User: The target is a TIGR02444 family protein from Congregibacter.

Target sequence: MDAGEQTNNREEDTPRADLWRFAVGVYGNPGVAEACLSAQQRWGIDVNLLLYACWCVRRGGCLTPDDLRRAEERCRSWREGVVLPLRGQREQWRDASECRADYEAIKDLELQAERRQLEFLADLFAQDHGSDPVIRSAAQAPAGHLDEQLKELAKHYCLEEDAFADFSAAVLKA

Starting minibinder: MDEEWEEFEEEVKELKEKMKGKDEELVEILSRFWSFAYSSYKDLKSKGGGNLNKLLKVFKNITKAIIEEFKELQ

Structure prediction before any mutation:
Amino acid sequence: MDAGEQTNNREEDTPRADLWRFAVGVYGNPGVAEACLSAQQRWGIDVNLLLYACWCVRRGGCLTPDDLRRAEERCRSWREGVVLPLRGQREQWRDASECRADYEAIKDLELQAERRQLEFLADLFAQDHGSDPVIRSAAQAPAGHLDEQLKELAKHYCLEEDAFADFSAAVLKA
Amino acid sequence: MDEEWEEFEEEVKELKEKMKGKDEELVEILSRFWSFAYSSYKDLKSKGGGNLNKLLKVFKNITKAIIEEFKELQ
Repeated sequence: MDAGEQTNNREEDTPRADLWRFAVGVYGNPGVAEACLSAQQRWGIDVNLLLYACWCVRRGGCLTPDDLRRAEERCRSWREGVVLPLRGQREQWRDASECRADYEAIKDLELQAERRQLEFLADLFAQDHGSDPVIRSAAQAPAGHLDEQLKELAKHYCLEEDAFADFSAAVLKA
Repeated sequence: MDEEWEEFEEEVKELKEKMKGKDEELVEILSRFWSFAYSSYKDLKSKGGGNLNKLLKVFKNITKAIIEEFKELQ
């Protein structure tokens, strides 16, 4: 019953499934979840945009400054209208023991809304890059390309260029 | 059930019908959110929630944002 990947893997071959799998894998690496929480608290960054940028490099592409702006704008209404309000309500219920069931339920909804945001980004990538990513000839995209992408993301947020250097190491080890 | 809640429920029902067959994942998100919102509203109402109106506004605003995302995908 192993590895019948042909018919049962259609959804797993999609950009949506690939980005989600990548995000889960990276987020599961030791220390990454804490680093993401810290970056959100210190700088207000969108971790999904960070994961998206890393994923694009893994696929042999890169995001220009304009690509980053378009990605952020594509997600703005969903993030501001759904993800962040769900998170805010979850945080209000965190320490209220009488709301524990509501806390767990809204936590799951928040996660599903974050997954949906990543799907918007995967769709945007497919529209902009199709089957021909920016680095089309299957170029090796070693650590230097990821480092350059993360410097561009740091610039996008008006941060020091090495703000995301720790994520570069974590992503490469995934 | 309040008049505002009944309007919310009807809007959700109408949207789910329009979304069927077009974006099943967004339908699932809306359905799960609606089920959660209804359960949470009912539970807090039974506990004498002075925060009930604020909570209803938060839920309605989230619903609006989901609806607007669906419209933009059309």

Advisor: Nothing here has been measured; every structure and every effect on binding is a model's prediction.

User: The first mutant puts aspartate in place of the binder's Ile29, which packs on target Trp78, Gln112 and Arg116, and alanine in place of Glu69, which pairs with target Arg74 and touches Trp78 and Phe120. Is it worse at binding than the starting design, our reference?

Advisor: Yes, it is predicted to be far worse, with no reliable placement on the target. Burying a charge at 29 and stripping contacts at 69 could each be responsible.

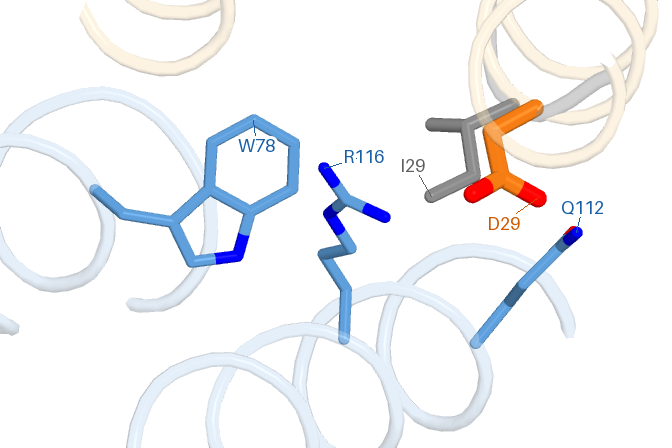
Aspartate in place of Ile29, overlaid on the earlier pose by target Trp78, Gln112 and Arg116, with old side chains gray, new ones orange and target residues blue. These views use one predicted model apiece and draw its polar contacts as dashes; the text follows the consensus of the predictions, so the two can differ.

User: Is binding lower or higher with valine in place of the binder's Asp2, which has no steady target contact?

Advisor: Neither; the prediction is essentially the same. Valine also stays clear of the interface, so the reference stands.

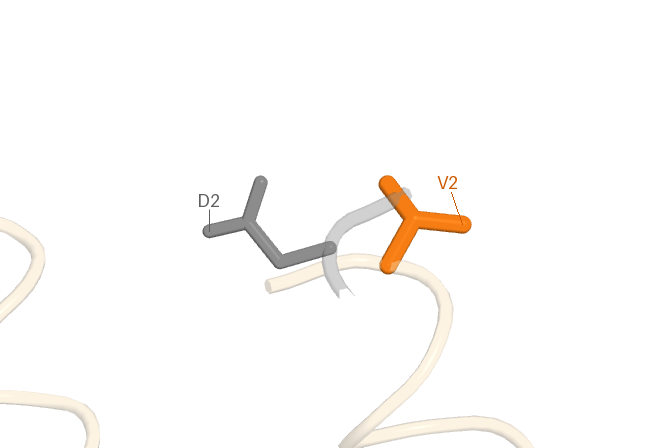
Valine in place of Asp2, with no target residue close enough to draw.

User: The binder's Phe33 rests on target Leu86 and Leu109. Does binding get worse or better with histidine in its place?

Advisor: Far worse, by prediction, and the complex becomes uncertain. A smaller, polar ring probably suits these oily leucines poorly.

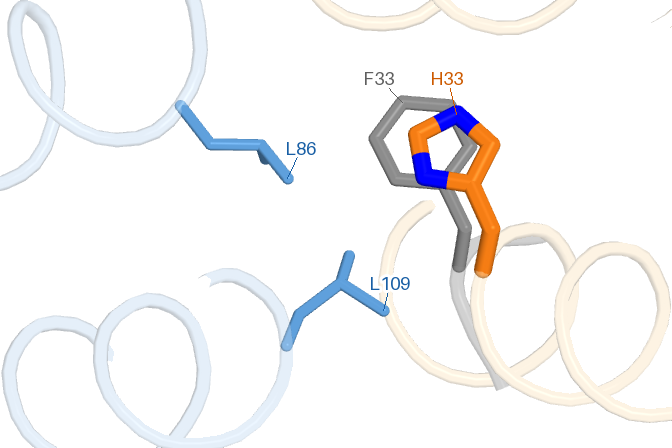
Histidine in place of Phe33, with target Leu86 and Leu109.

User: The binder's Asp43 lies near target Asp102, a like charge. Is arginine in its place an improvement?

Advisor: Yes, a predicted improvement, and the new reference. Arg43 forms a salt bridge with Asp102, while the binder's Ser40 gains a hydrogen bond to the same residue and its Arg32 packs on target Leu109. Turning repulsion into attraction is the likely reason.

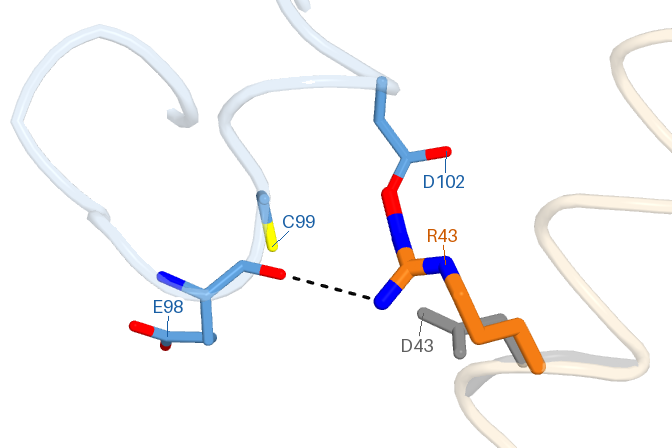
Arginine in place of Asp43, with target Glu98, Cys99 and Asp102.

User: The binder's Leu26 packs on target Trp78, and its Arg32 lies against target Leu109 and hydrogen-bonds to Gln112. How do threonine in place of Leu26 and phenylalanine in place of Arg32 alter the interaction?

Advisor: The modelled interaction is diminished. Thr26 leaves Trp78 and only grazes target Arg116, while Phe32 keeps Leu109 but loses Gln112. Either loss could explain the drop.

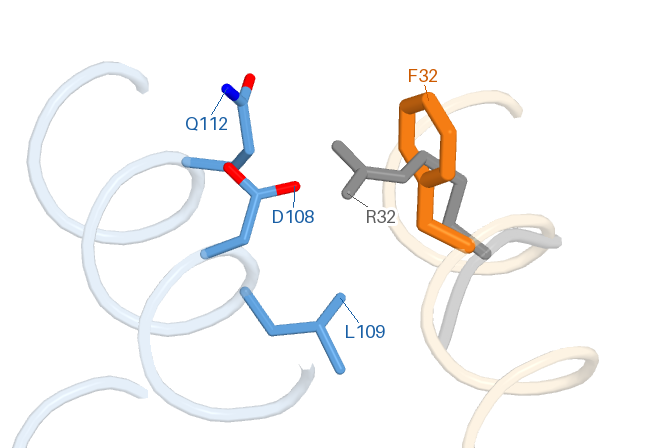
Phenylalanine in place of Arg32, with target Asp108, Leu109 and Gln112.

User: Any benefit from valine in place of the binder's Ile66, which touches target Trp78 and Val82?

Advisor: None; it is a predicted liability. Val66 still reaches Trp78 but not Val82, and the binder's Ser40 loses its hydrogen bond. The extra carbon of isoleucine probably helps fill this spot.

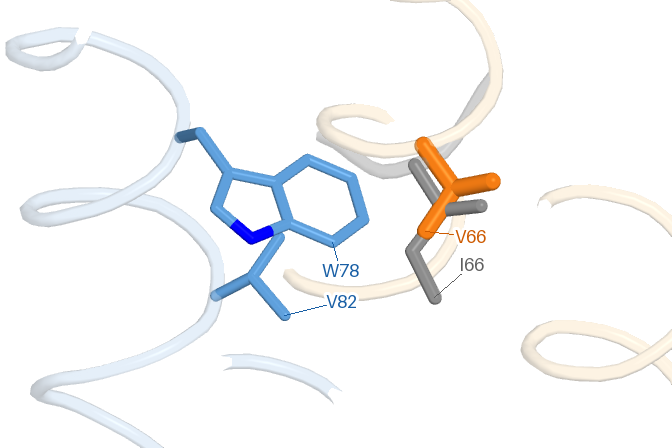
Valine in place of Ile66, with target Trp78 and Val82.

User: That Ser40 bond goes to target Asp102. Is a mutant with alanine in place of Ser40 worse than the reference?

Advisor: No, they are predicted to be comparable, and the reference stays. Ala40 only brushes Asp102, which suggests the hydrogen bond is dispensable.

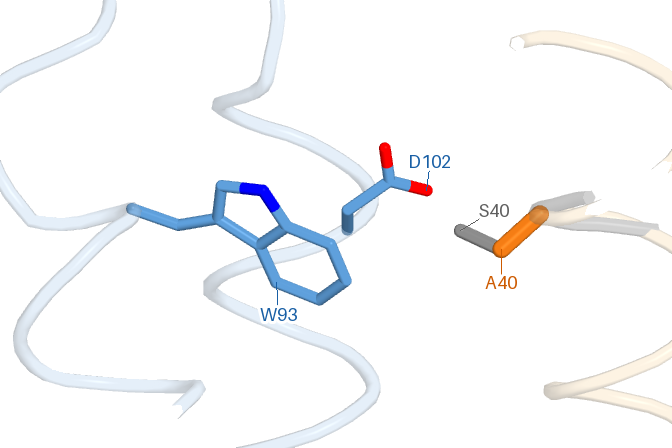
Alanine in place of Ser40, with target Trp93 and Asp102.

User: The binder's Phe36 sits among target Trp93, Asp102, Ala105, Ile106 and Leu109. Its Ala65 touches target Gly81, and its Glu69 contacts target Arg74, Trp78 and Phe120. Is binding lower or higher with methionine in place of Phe36, valine in place of Ala65 and aspartate in place of Glu69?

Advisor: Neither, in the model, so none is kept. Met36 retains the nonpolar contacts, and Val65 adds target Val82 as the binder's Ile66 loses it. Asp69 gives up Phe120 and switches its salt bridge from Arg74 to target Arg116. Gains and losses may cancel.

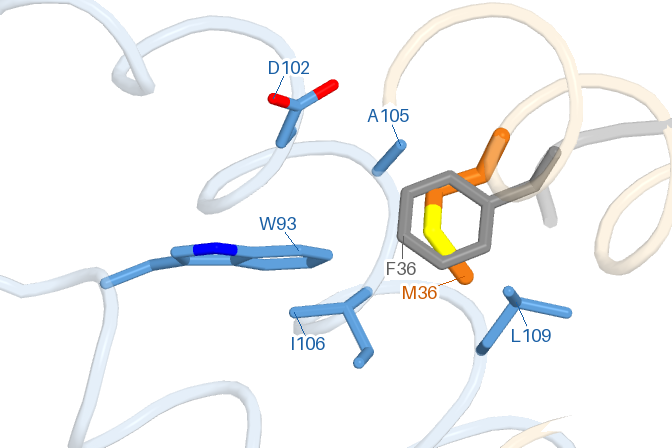
Methionine in place of Phe36, with target Trp93, Asp102, Ala105, Ile106 and Leu109.

User: In that same pocket, does alanine in place of the binder's Phe36 make binding worse or better?

Advisor: Much worse, most likely. Ala36 barely reaches target Asp108 and Leu109, and the binder's Ile29 loses its packing on target Trp78 and Gln112. Emptying the pocket seems to loosen the neighbouring interface too.

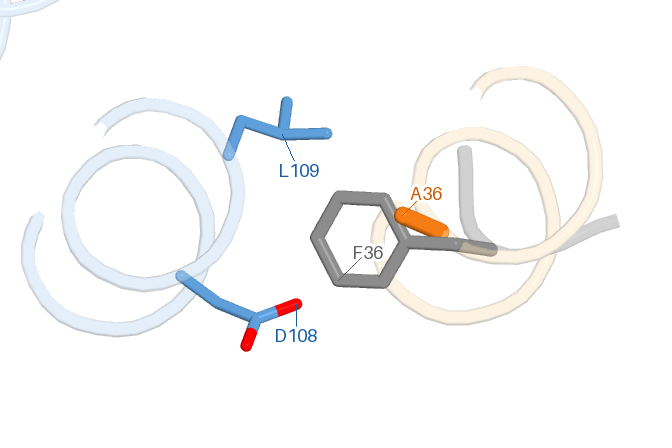
Alanine in place of Phe36, with the old binder overlaid on the new pose by target Asp108 and Leu109.

User: The binder's Glu25 is near the like-charged target Glu119, its Ser40 bonds to target Asp102, and its Leu44 skims target Trp93 and Cys99. Are lysine in place of Glu25, glutamine in place of Ser40 and phenylalanine in place of Leu44 an improvement?

Advisor: No, a predicted step backward. Gln40 keeps the hydrogen bond, but Phe44 finds no lasting partner and Lys25 meets another like charge, target Arg115. The binder's Arg32 also abandons Leu109 and Gln112 for target Asp108. The new repulsion or that rearrangement may be the cost.

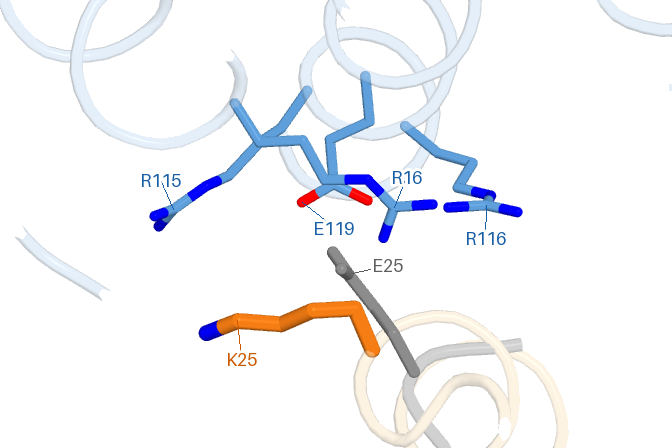
Lysine in place of Glu25, with target Arg16, Arg115, Arg116 and Glu119.

User: Take the binder's Glu25 near Glu119 again, its Phe36 in the pocket, and its Glu72, which grazes target Ser77. How do arginine in place of Glu25, proline in place of Phe36 and alanine in place of Glu72 alter the interaction?

Advisor: It is greatly diminished in the prediction. Arg25 pairs with Glu119 and bonds to target Gln112, though it crowds target Arg115. Ala72 makes no steady contact, and Pro36 touches only target Ala105. Proline is the main suspect, since it underfills the pocket and tends to disrupt helices, but it is not isolated here.

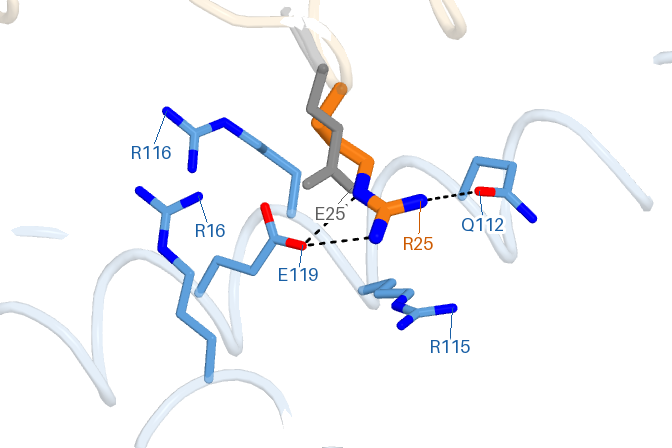
Arginine in place of Glu25, with target Arg16, Gln112, Arg115, Arg116 and Glu119.

User: Any benefit from tyrosine in place of the binder's Phe33, on target Leu86, together with aspartate in place of its Ile66, on target Trp78 and Val82?

Advisor: None. Predicted binding is far worse, and no trustworthy pose emerges. Both mutations bring polar groups onto a nonpolar surface, so either could be at fault.

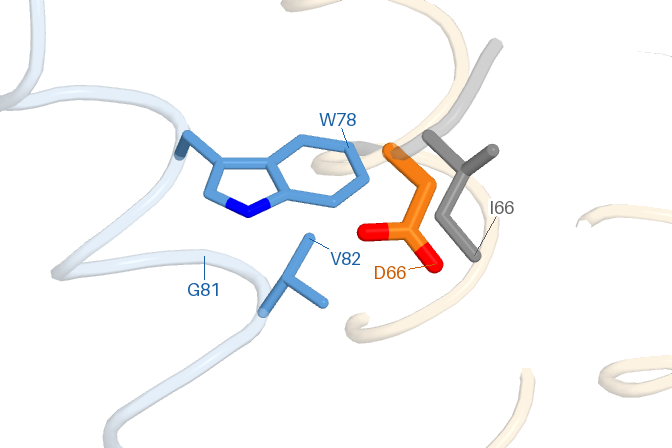
Aspartate in place of Ile66, overlaid on the earlier pose by target Trp78, Gly81 and Val82.

User: The binder's Arg32 contacts target Leu109 and Gln112, and its Ile62 covers target Pro85 and Leu86. Is a mutant with serine in place of Arg32 and valine in place of Ile62 worse than the reference?

Advisor: Yes, it is predicted to be worse. Ser32 hardly reaches either partner, while Val62 keeps Pro85 and trades Leu86 for target Val82. Both mutants replacing Arg32 have fallen back, hinting that its reach matters, though neither changes it alone.

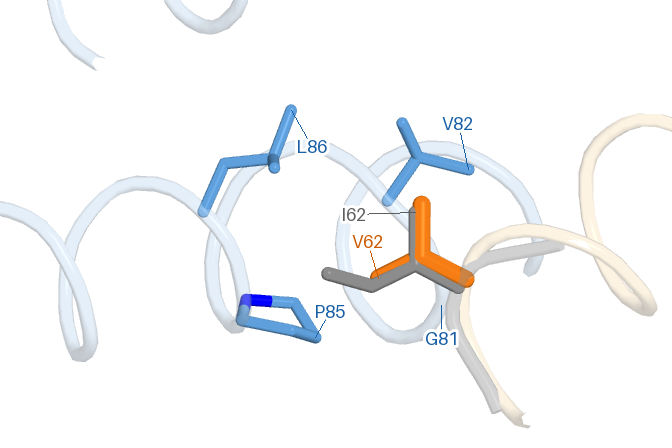
Valine in place of Ile62, with target Gly81, Val82, Pro85 and Leu86.

User: The binder still has Phe36 in the pocket, Ser40 bonded to Asp102, and Ile62 on Pro85 and Leu86. Is binding lower or higher with isoleucine in place of Phe36, alanine in place of Ser40 and valine in place of Ile62?

Advisor: Higher, by prediction, and this mutant becomes the reference. Ile36 keeps the pocket's nonpolar contacts without pressing on Asp102, which now accepts a hydrogen bond from the binder's Ser39. Ala40 packs on target Trp93, and Val62 retains only Pro85. The helix may sit more snugly, but no single mutation earns the credit; Ala40 alone made little difference.

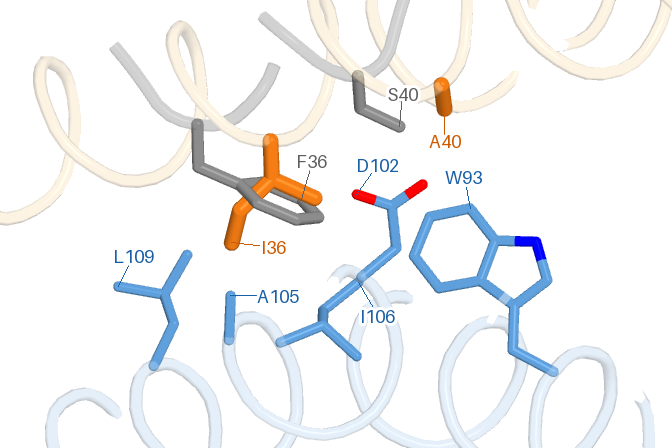
Isoleucine in place of Phe36 and alanine in place of Ser40, with target Trp93, Asp102, Ala105, Ile106 and Leu109.

User: The binder's Ser39 and Arg43 both engage target Asp102, and Arg43 also lies on target Glu98 and Cys99. Does binding get worse or better with lysine in place of Ser39 and methionine in place of Arg43?

Advisor: Far worse, most likely. Lys39 has no stable partner, Met43 touches only target Ala101, and the binder shifts, pulling its Leu26 off target Trp78. Losing both links to Asp102 probably removes an anchor.

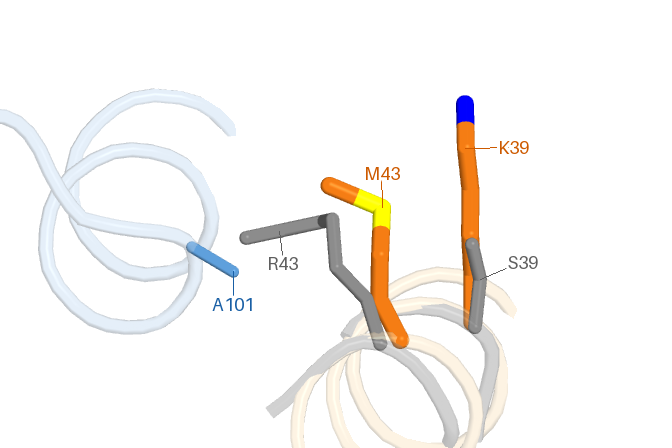
Lysine in place of Ser39 and methionine in place of Arg43, with the old binder overlaid on the new pose by target Ala101.

User: The binder's Leu26 packs on target Trp78 and Arg116. Is arginine in its place an improvement?

Advisor: No, a large predicted step backward. Arg26 scarcely touches Trp78, and the binder's Glu69 loses its salt bridge to Arg116. The site seems to want nonpolar packing, and a positive charge near Arg116 may add repulsion.

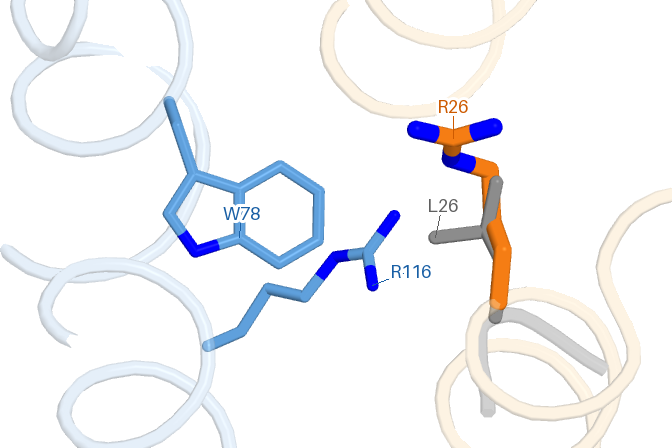
Arginine in place of Leu26, with target Trp78 and Arg116.

User: Besides pairing with Arg116, the binder's Glu69 touches target Trp78 and Phe120, while its Glu72 has no steady contact. How do phenylalanine in place of Glu69 and arginine in place of Glu72 alter the interaction?

Advisor: The modelled interaction is enhanced, making this the reference. Phe69 packs on Trp78, Arg116 and Phe120, and the binder's Leu73 joins it on Phe120. Arg72 hydrogen-bonds to target Ser77 and the backbone of Arg74. Aromatic packing and the new bonds plausibly outweigh the lost salt bridge, though their shares cannot be separated.

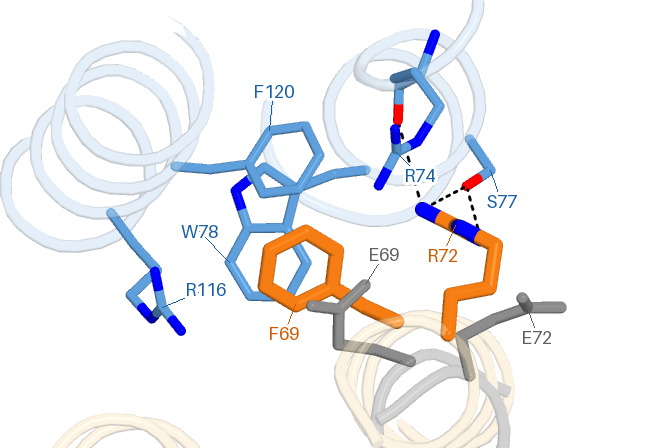
Phenylalanine in place of Glu69 and arginine in place of Glu72, with target Arg74, Ser77, Trp78, Arg116 and Phe120.

User: Which design is best overall?

Advisor: That last mutant, which carries Ile36, Ala40, Arg43, Val62, Phe69 and Arg72. It has a confidently modelled interface and is predicted to bind far better than the start.

Final sequence: MDEEWEEFEEEVKELKEKMKGKDEELVEILSRFWSIAYSAYKRLKSKGGGNLNKLLKVFKNVTKAIIEFFKRLQ

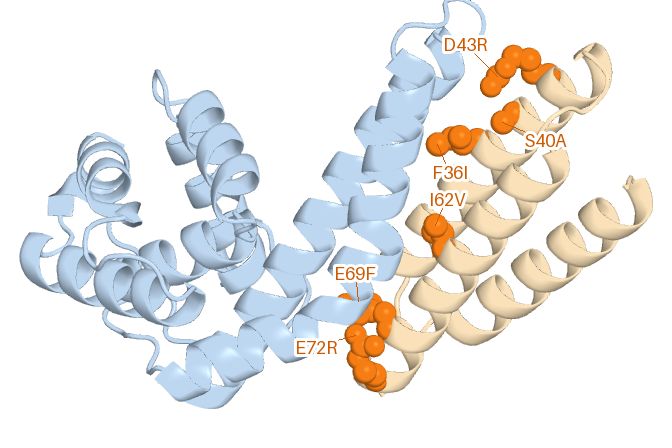
The final complex, with the target pale blue, the binder pale orange and side chains that differ from the start as orange spheres.

User: What does this target want from a binder?

Advisor: The predictions favor a nonpolar core across the binder's second and third helices. Leu26, Ile29, Ile66 and Phe69 surround target Trp78, and Phe33 covers target Leu86 and Leu109. Position 36 needs a sizeable hydrophobic side chain for the pocket by target Trp93 and Ile106, though it need not be aromatic.

At the edges, they favor arginine at binder position 43 facing target Asp102, the clearest single gain. With less certainty, they favor Ser39 beside it, Arg32 reaching target Gln112, and Arg72 by target Ser77. Alanine suffices at 40.

They disfavor polar or charged side chains in the core, shortening Ile66, alanine or proline at 36, and a negative charge facing target Asp102.